A binder to this site on an archaeal nucleoside-diphosphate kinase faces two kinds of chemistry side by side: a helical face carrying acids and lysines, and a hydrophobic patch where helix meets strand. Covering the patch means also crowding charged groups that would otherwise be solvated. The binder here was an antibody Fv. All structures and binding outcomes described below were computed, not measured.

Target sequence: MEFTFVYIKPDAVSRKVAHDVLQDLLDNGIEILRIKVKKMSLEEAEKLYEMHKGKDFYEALLKYVTSDKVVLMKAYGKNIVKRVREVIGATDPSKAKEGTIRRKYGIGLKDGIIYNAIHAADSIENAEREAKIFFEY

Starting Fv: VH: QVQLVQSEAEVKKPGSSVKVSCKASGGTFRVEIVSWVRQAPGQGLEWMGGIFTFFGIANYAQKFQGRVTITADKSTSTAYMELSSLRSEDTAVYYCARRGYRSGGEKFYQDLYWGQGTLVTVSS VL: DIQMTQSPSSLSASVGDRVTITCRASQSIHGRSNWYQQKPGKAPKLLIYANTKLESGVPSRFSGSGSGTDFTLTISSLQPEDFATYYCQQRYNGLRTFGQGTKVEIK

Computed backbone of the complex, before any changes:
Amino acid sequence: MEFTFVYIKPDAVSRKVAHDVLQDLLDNGIEILRIKVKKMSLEEAEKLYEMHKGKDFYEALLKYVTSDKVVLMKAYGKNIVKRVREVIGATDPSKAKEGTIRRKYGIGLKDGIIYNAIHAADSIENAEREAKIFFEY
Amino acid sequence: QVQLVQSEAEVKKPGSSVKVSCKASGGTFRVEIVSWVRQAPGQGLEWMGGIFTFFGIANYAQKFQGRVTITADKSTSTAYMELSSLRSEDTAVYYCARRGYRSGGEKFYQDLYWGQGTLVTVSS
Amino acid sequence: DIQMTQSPSSLSASVGDRVTITCRASQSIHGRSNWYQQKPGKAPKLLIYANTKLESGVPSRFSGSGSGTDFTLTISSLQPEDFATYYCQQRYNGLRTFGQGTKVEIK
Repeated sequence: MEFTFVYIKPDAVSRKVAHDVLQDLLDNGIEILRIKVKKMSLEEAEKLYEMHKGKDFYEALLKYVTSDKVVLMKAYGKNIVKRVREVIGATDPSKAKEGTIRRKYGIGLKDGIIYNAIHAADSIENAEREAKIFFEY
Repeated sequence: QVQLVQSEAEVKKPGSSVKVSCKASGGTFRVEIVSWVRQAPGQGLEWMGGIFTFFGIANYAQKFQGRVTITADKSTSTAYMELSSLRSEDTAVYYCARRGYRSGGEKFYQDLYWGQGTLVTVSS
Repeated sequence: DIQMTQSPSSLSASVGDRVTITCRASQSIHGRSNWYQQKPGKAPKLLIYANTKLESGVPSRFSGSGSGTDFTLTISSLQPEDFATYYCQQRYNGLRTFGQGTKVEIK
């Protein structure tokens, strides 16, 4: 049994579809262990996206992810990292499979920023790192 | 066992407002979506709106936009639906339905619970 | 709002019959459909969620199917307790809409 980090992004929150994104997770049997609603601080955003520091889009990304409240989650279960990524679909909404969260609620790429409704950690290692930023363990 | 208990039946005059409550007992939800659904006599189900209680965002069916307000008080595990400017066609049974994550020890589970319904009668 | 057109509005059937109820959405709802059962004087009961998934405690004779705009509830062998009214519902873009219902009566 493992956990992963998931958050509903500001674009889904501002469009009033966070409710539906959460329902999609629940309908796919994703168990939520911890949940928190807050506006991400600049420090938290910098830690989360530290691998993008120095890229042309970095400042815009930080401005985007701190622009509104987000729904932060730890999800739990067998193979949960992989299962959540299958449920949410490919990073680019236009390439996400039909029925996935990103296909339905994702907008697309603009100015180096991907507006795809939801984030999920891509590995067990990143799940641990990312969750530690917000849930303090 | 979780039970949803709604406020008592009411008789209202046209032009007034009604506020129906829906209290959960037997536990609290960590994550919850509350819907309000009504049913006029002999008619089908009609979704009025819903609230993501953890986030405090409510969405409303277009028909009720501007007349309905859905709120929640997490400290009392109670959701509310207020319908204003009542008309005779608002006579109906009003249901709350609550769907959410409830912890039973360590185990997550998702269930849908319904209140018993509240009859609101609007007559002059 | 997305409309849900349910058919038929009523049907008569015998115990053991296969019953099929259909629902059409006014636009694609990407598999975000639910099915409910309601008996007189009672709150509705969820049967099927997310198009095909059976709610806990619901008998396996109930199944859901469909895609795009067209959705079907099937009762493979009707039982005496299945005489009720059935509703489809969409849940898309923060909104919900019920179909008008199908009353299943004893023949």

Numbering is sequential along each chain. Binder residues are labelled HC (heavy chain) or LC (light chain), and unlabelled residues belong to the target. Each mutant was compared with the parent sequence, meaning the best design up to that point.

For HC Phe55Ile and Ala58Thr in CDR-H2, with HC Glu106Gly and Tyr109Val in CDR-H3, the model expected binding to rise. The smaller HC Ile55 kept the phenylalanine's packing on Val37 and Val71 but gave up Val13 and Lys69. HC Thr58 gained a backbone hydrogen bond to Lys16, while the CDR-H3 positions made little or no contact. No single change could be credited, and all four entered the parent sequence.

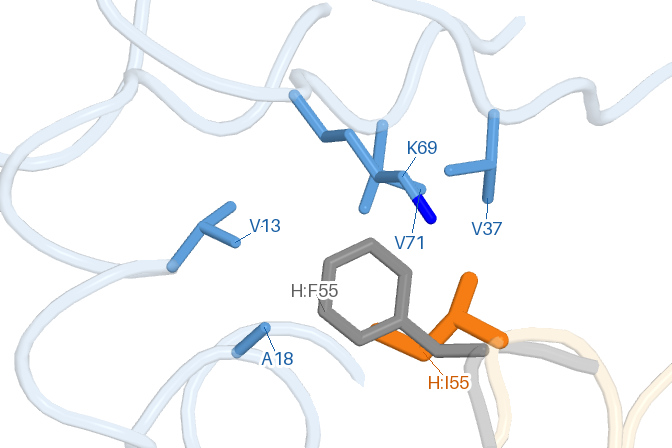
HC Phe55Ile near Val13, Val37 and Val71, with the old side chain gray, the new one orange and target residues blue. The close-ups each come from a single predicted structure, whose polar contacts are dashed; the discussion ignores those that don't recur across predictions.

The interaction made by HC Tyr101Asn in CDR-H3, with LC Arg91Leu, Asn93Pro and Gly94Ser in CDR-L3, was predicted to lose much of the parent sequence's strength. HC Asn101 only brushed Leu26, where the tyrosine had packed. LC Leu91 lacked the arginine's salt bridges to Asp24 and Asp27, and LC Pro93, which has no amide hydrogen, traded a backbone bond to Asp20 for packing on Tyr105. A new hydrogen bond from LC Ser94 to Lys16 evidently did not compensate.

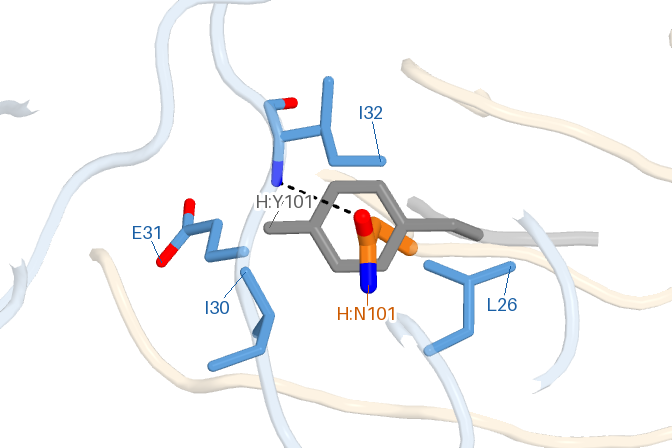
HC Tyr101Asn beside Leu26, Ile30, Glu31 and Ile32.

With HC Ile57Leu in CDR-H2 and HC Arg99Asn in CDR-H3, the modelled binder gripped the target worse. HC Leu57 still lay against Lys16, and HC Asn99 even added a hydrogen bond to Gln23. Elsewhere, HC Val31 lost Leu22 and HC Ile55 lost Val71, so the cost may have lain in how the neighboring loops settled.

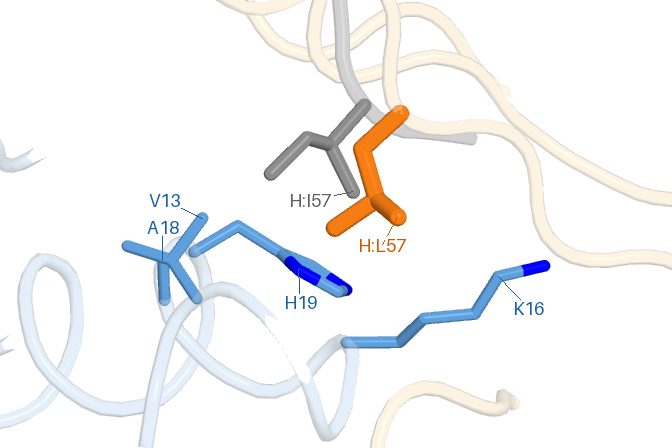
HC Ile57Leu with Val13, Lys16, Ala18 and His19.

The predicted effect of HC Gly104Glu in CDR-H3 and LC Gly31Asn in CDR-L1 was favorable. Neither position held a steady target contact before or after. HC Ile55 and Ile57 now reached Val13, although other contacts lapsed. Replacing glycines can restrict loop motion, but the contacts themselves offered no clear explanation. Both changes were carried forward.

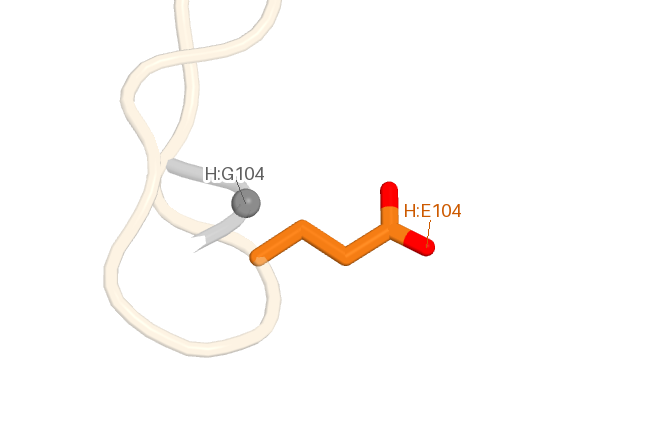
HC Gly104Glu, with the old binder laid onto the new pose and no target residue close enough to draw.

The mutant combining HC Val31Leu in CDR-H1, HC Tyr101Val, and LC Arg91Asp and Arg96Gln in CDR-L3 was computed to perform on par with the parent sequence. HC Leu31 reached Leu22 as well as Ile35, and HC Val101 kept Leu26 while losing the tyrosine's hydrogen bond to Gln23. The arginines' salt bridges to Asp20, Asp24 and Asp27 disappeared, suggesting that they were dispensable or offset by gains such as HC Gln110 bonding to Asp27. The parent sequence stayed.

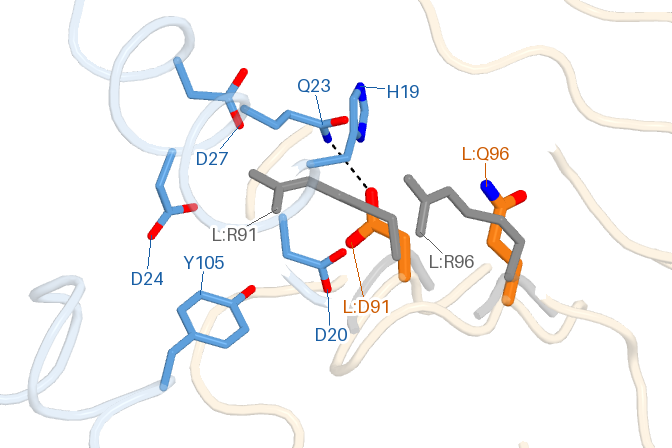
LC Arg91Asp and Arg96Gln near Asp20, Gln23, Asp24 and Asp27.

Predicted binding with HC Phe54Tyr and Ile57Lys in CDR-H2, plus LC Tyr92Leu and Arg96Leu in CDR-L3, worsened sharply. The complex could not be modelled reliably, so only the old contacts were informative. HC Phe54 had rested on Ile35, Lys36 and Val37, HC Ile57 on Val13 and Lys16, and LC Tyr92 on Lys104, while LC Arg96 had paired with Asp20. A hydroxyl on the hydrophobic strand and a positive charge beside Lys16 were both plausible liabilities.

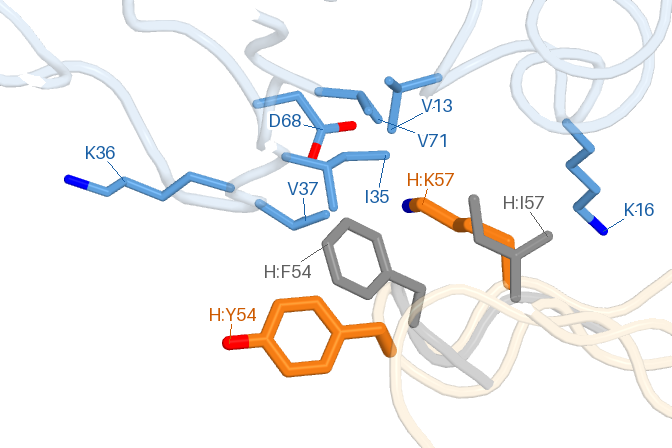
HC Phe54Tyr and Ile57Lys with Val13, Lys16, Ile35, Lys36 and Val37.

For LC Tyr92Phe and Asn93Ile in CDR-L3, the model expected binding to hold. LC Phe92 kept Lys104 and added Tyr105. LC Ile93 packed against Val17 and Tyr105, which the asparagine had only grazed. Meanwhile CDR-H2 lost its contacts with Val13, perhaps cancelling the gain. Neither change was kept.

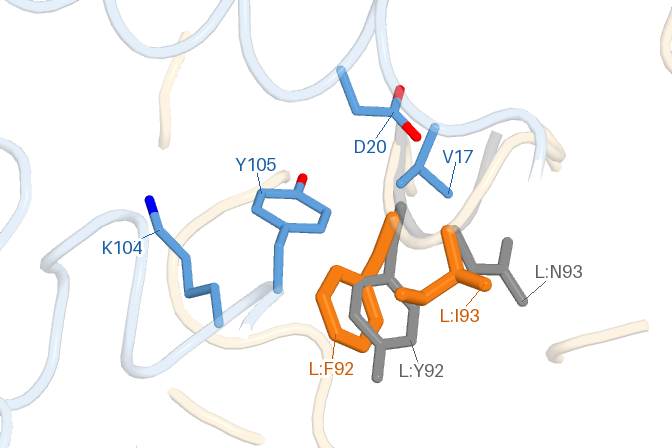
LC Tyr92Phe and Asn93Ile beside Val17, Asp20, Lys104 and Tyr105.

The interaction made by LC Asn93Thr and Gly94Tyr, in the same loop, was predicted to be far weaker than that of the parent sequence. LC Gly94 had made backbone hydrogen bonds to His19 and Asp20, whereas both new residues merely skimmed Asp20. Glycine may let this loop approach the helix in a shape that residues with side chains find costly.

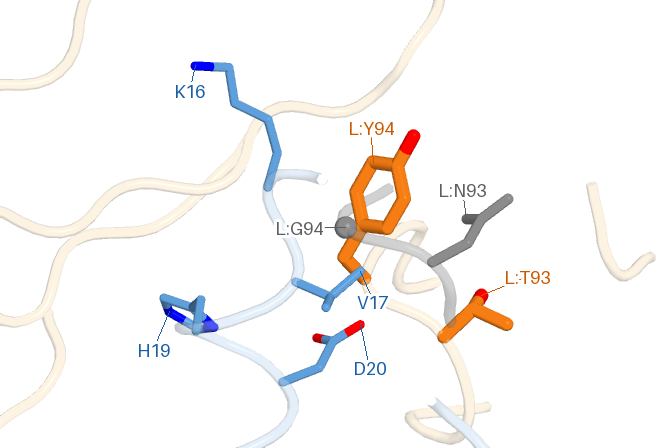
LC Gly94Tyr and Asn93Thr with Lys16, Val17, His19 and Asp20.

With HC Phe52Pro in CDR-H2 and HC Tyr101Asn, the binder was expected to grip the target worse. HC Phe52 had spanned Ala18, His19 and Leu22, but proline reached only His19. HC Asn101 gave up the tyrosine's packing on Leu22 and Leu26 and its bond to Gln23. HC Phe54 also slipped off Lys36 and Val37. Removing both rings probably left the hydrophobic patch poorly covered.

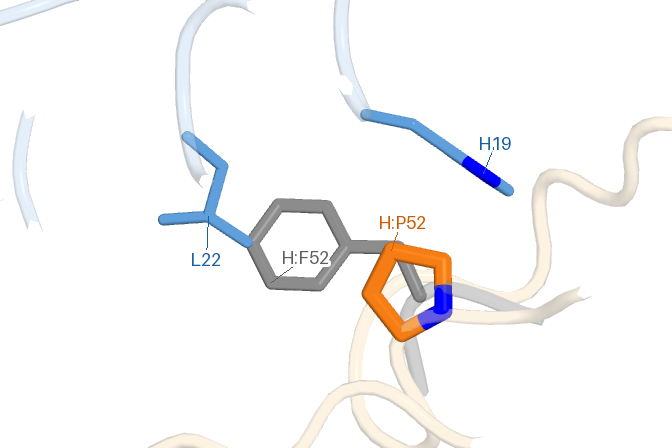
HC Phe52Pro near His19 and Leu22, with the old binder laid onto the new pose.

The computed effect of HC Ile33Thr in CDR-H1 with LC Asn93Ile was favorable. HC Thr33 largely withdrew from His19, where the isoleucine had packed. LC Ile93 again covered Val17 and Tyr105, this time with a backbone hydrogen bond to Asp20, and LC Arg32 gained a salt bridge to Asp27. Isoleucine suits that nonpolar spot, but its earlier pairing had been neutral, so it could not take sole credit. This mutant became the parent sequence.

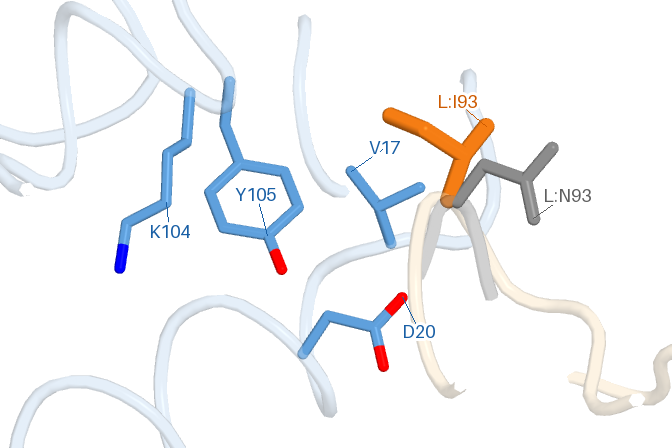
LC Asn93Ile beside Val17, Asp20, Lys104 and Tyr105.

The mutant with HC Thr33Ser, Phe54His and Tyr101His, one in each heavy-chain CDR, plus LC Arg91Pro was predicted to perform far worse than the parent sequence. The Fv shifted on the target. HC His54 only grazed Ile35, abandoning Lys36 and Val37, and HC His101 kept Leu26 but lost Gln23. HC Ser33 and LC Pro91 made little or no contact, much like their predecessors. As with tyrosine, a more polar ring at HC 54 may have suited the strand poorly.

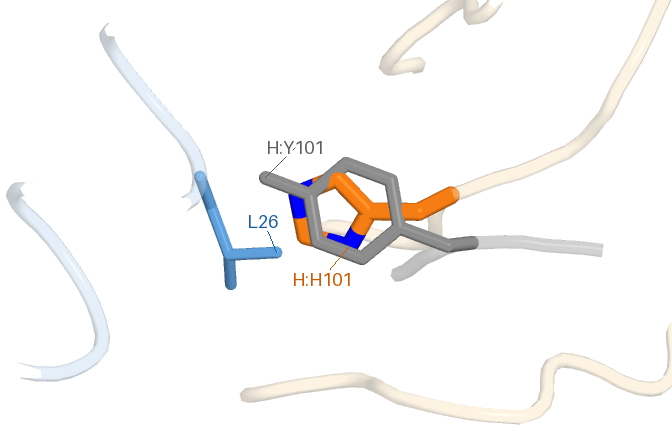
HC Tyr101His beside Leu26, with the old binder laid onto the new pose.

Modelled binding with HC Ile57Val and Asn59Tyr in CDR-H2, HC Arg99Ser, and LC Ala50Leu in CDR-L2 worsened greatly. Both CDR-H2 positions kept their contacts with Lys16, and LC Leu50 still lay on Asp27. HC Ser99 lost the arginine's hydrogen bond and packing at Gln23, and LC Ile93 lost Asp20 and Tyr105. That bond alone was an unlikely explanation, since HC Asn99 had made one in a mutant that also fell behind.

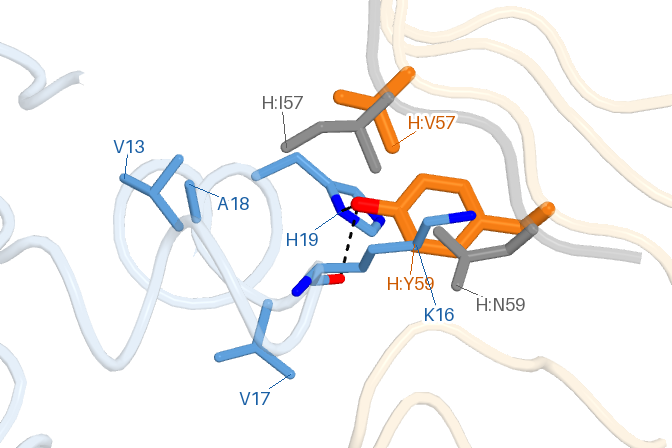
HC Asn59Tyr and Ile57Val with Val13, Lys16, Val17, Ala18 and His19.

For HC Asn59Asp and LC His30Met in CDR-L1, the model expected binding to fall steeply. HC Asp59 lost the asparagine's hydrogen bond to the Lys16 backbone and sat near Asp20, where like charges probably repelled. LC Met30 touched Glu98 but lacked the histidine's hydrogen bond to it and its packing on Lys104. The whole Fv moved, weakening its coverage of the strand.

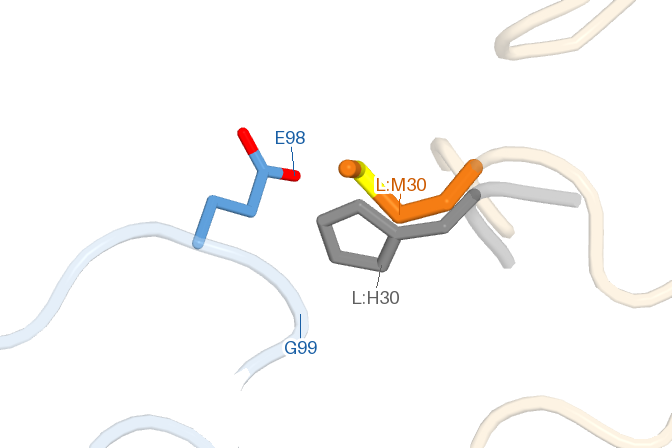
LC His30Met near Glu98 and Gly99, with the old binder laid onto the new pose.

The interaction made by HC Tyr101Ala and LC Gly94Tyr was computed to lose considerable strength against the parent sequence. HC Ala101 still touched Leu26 but no longer engaged Gln23. LC Tyr94 kept the backbone bond to Asp20 and packed on Lys16, while HC Thr58 and Asn59 lost their hydrogen bonds to that lysine. The added ring may have displaced CDR-H2.

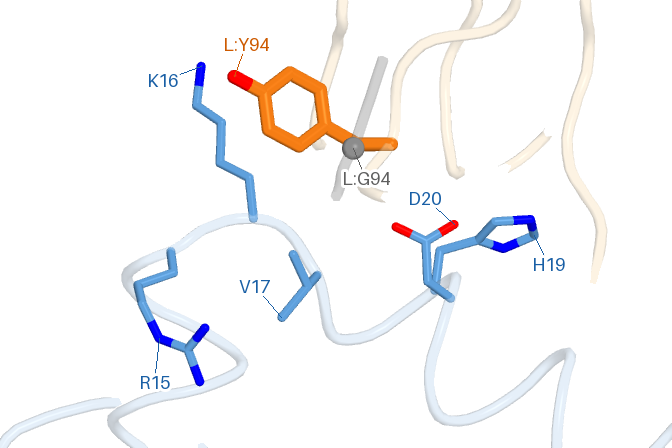
LC Gly94Tyr with Arg15, Lys16, Val17, His19 and Asp20.

With HC Arg30Lys in CDR-H1 and LC Tyr49Arg in the framework, the binder was predicted to grip the target about the same. HC Lys30 packed on Ile35, where the arginine had only brushed Leu33. LC Arg49 turned packing on Asp27 into a salt bridge, but LC Ile93 lost its bond to Asp20. The new ion pair may have barely repaid its desolvation, and the parent sequence stayed.

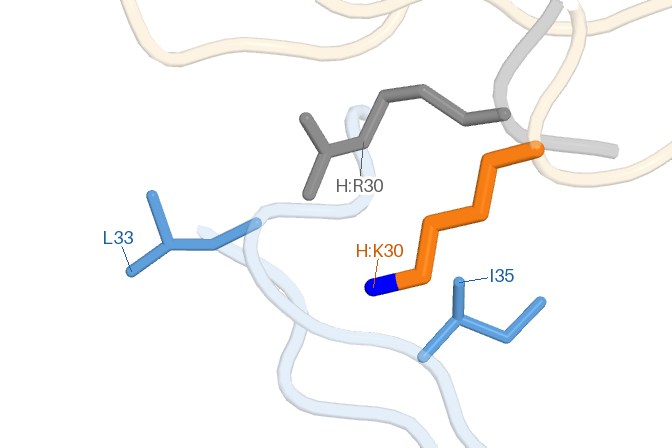
HC Arg30Lys beside Leu33 and Ile35.

The best design therefore carried HC Ile33Thr, Phe55Ile, Ala58Thr, Gly104Glu, Glu106Gly and Tyr109Val, with LC Gly31Asn and Asn93Ile. Its predicted binding was far better than that of the starting Fv, and its interface was modelled with confidence.

Final Fv: VH: QVQLVQSEAEVKKPGSSVKVSCKASGGTFRVETVSWVRQAPGQGLEWMGGIFTFIGITNYAQKFQGRVTITADKSTSTAYMELSSLRSEDTAVYYCARRGYRSEGGKFVQDLYWGQGTLVTVSS VL: DIQMTQSPSSLSASVGDRVTITCRASQSIHNRSNWYQQKPGKAPKLLIYANTKLESGVPSRFSGSGSGTDFTLTISSLQPEDFATYYCQQRYIGLRTFGQGTKVEIK

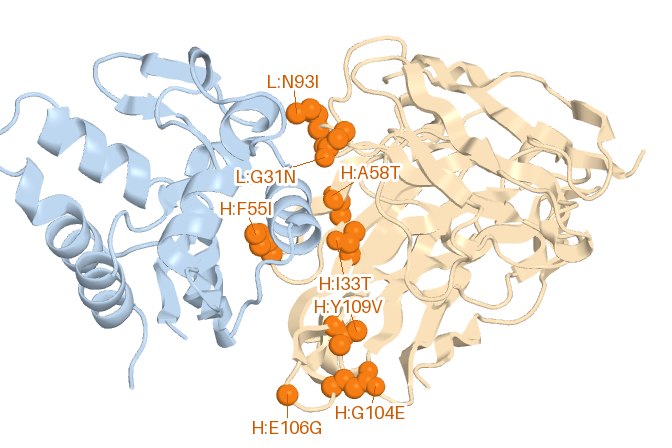
The final complex, with the target pale blue, the binder pale orange and side chains that differ from the start as orange spheres.

The predictions favored nonpolar cover for the hydrophobic patch: HC Phe52 over Ala18, His19 and Leu22, HC Phe54 along Ile35 to Val37, and HC Ile55 on Val37 and Val71. Around Lys16 they favored HC Ile57, the backbone of HC Thr58 and a neutral HC Asn59. Gln23 and Leu26 were best served by HC Arg99 and Tyr101, although valine at HC 101 was tolerated in one combination. On the light chain they favored LC Ile93 against Val17 and Tyr105, LC Gly94 close to Asp20, LC His30 bonding to Glu98, and an aromatic ring at LC 92 over Lys104.

Salt bridges were a poor guide, since mutants that removed or added them could leave predicted binding level. The predictions argued against more polar rings at HC 54, an acid at HC 59 and any tested side chain at LC 94. Each was tried only alongside other changes, so these cautions remain inferences.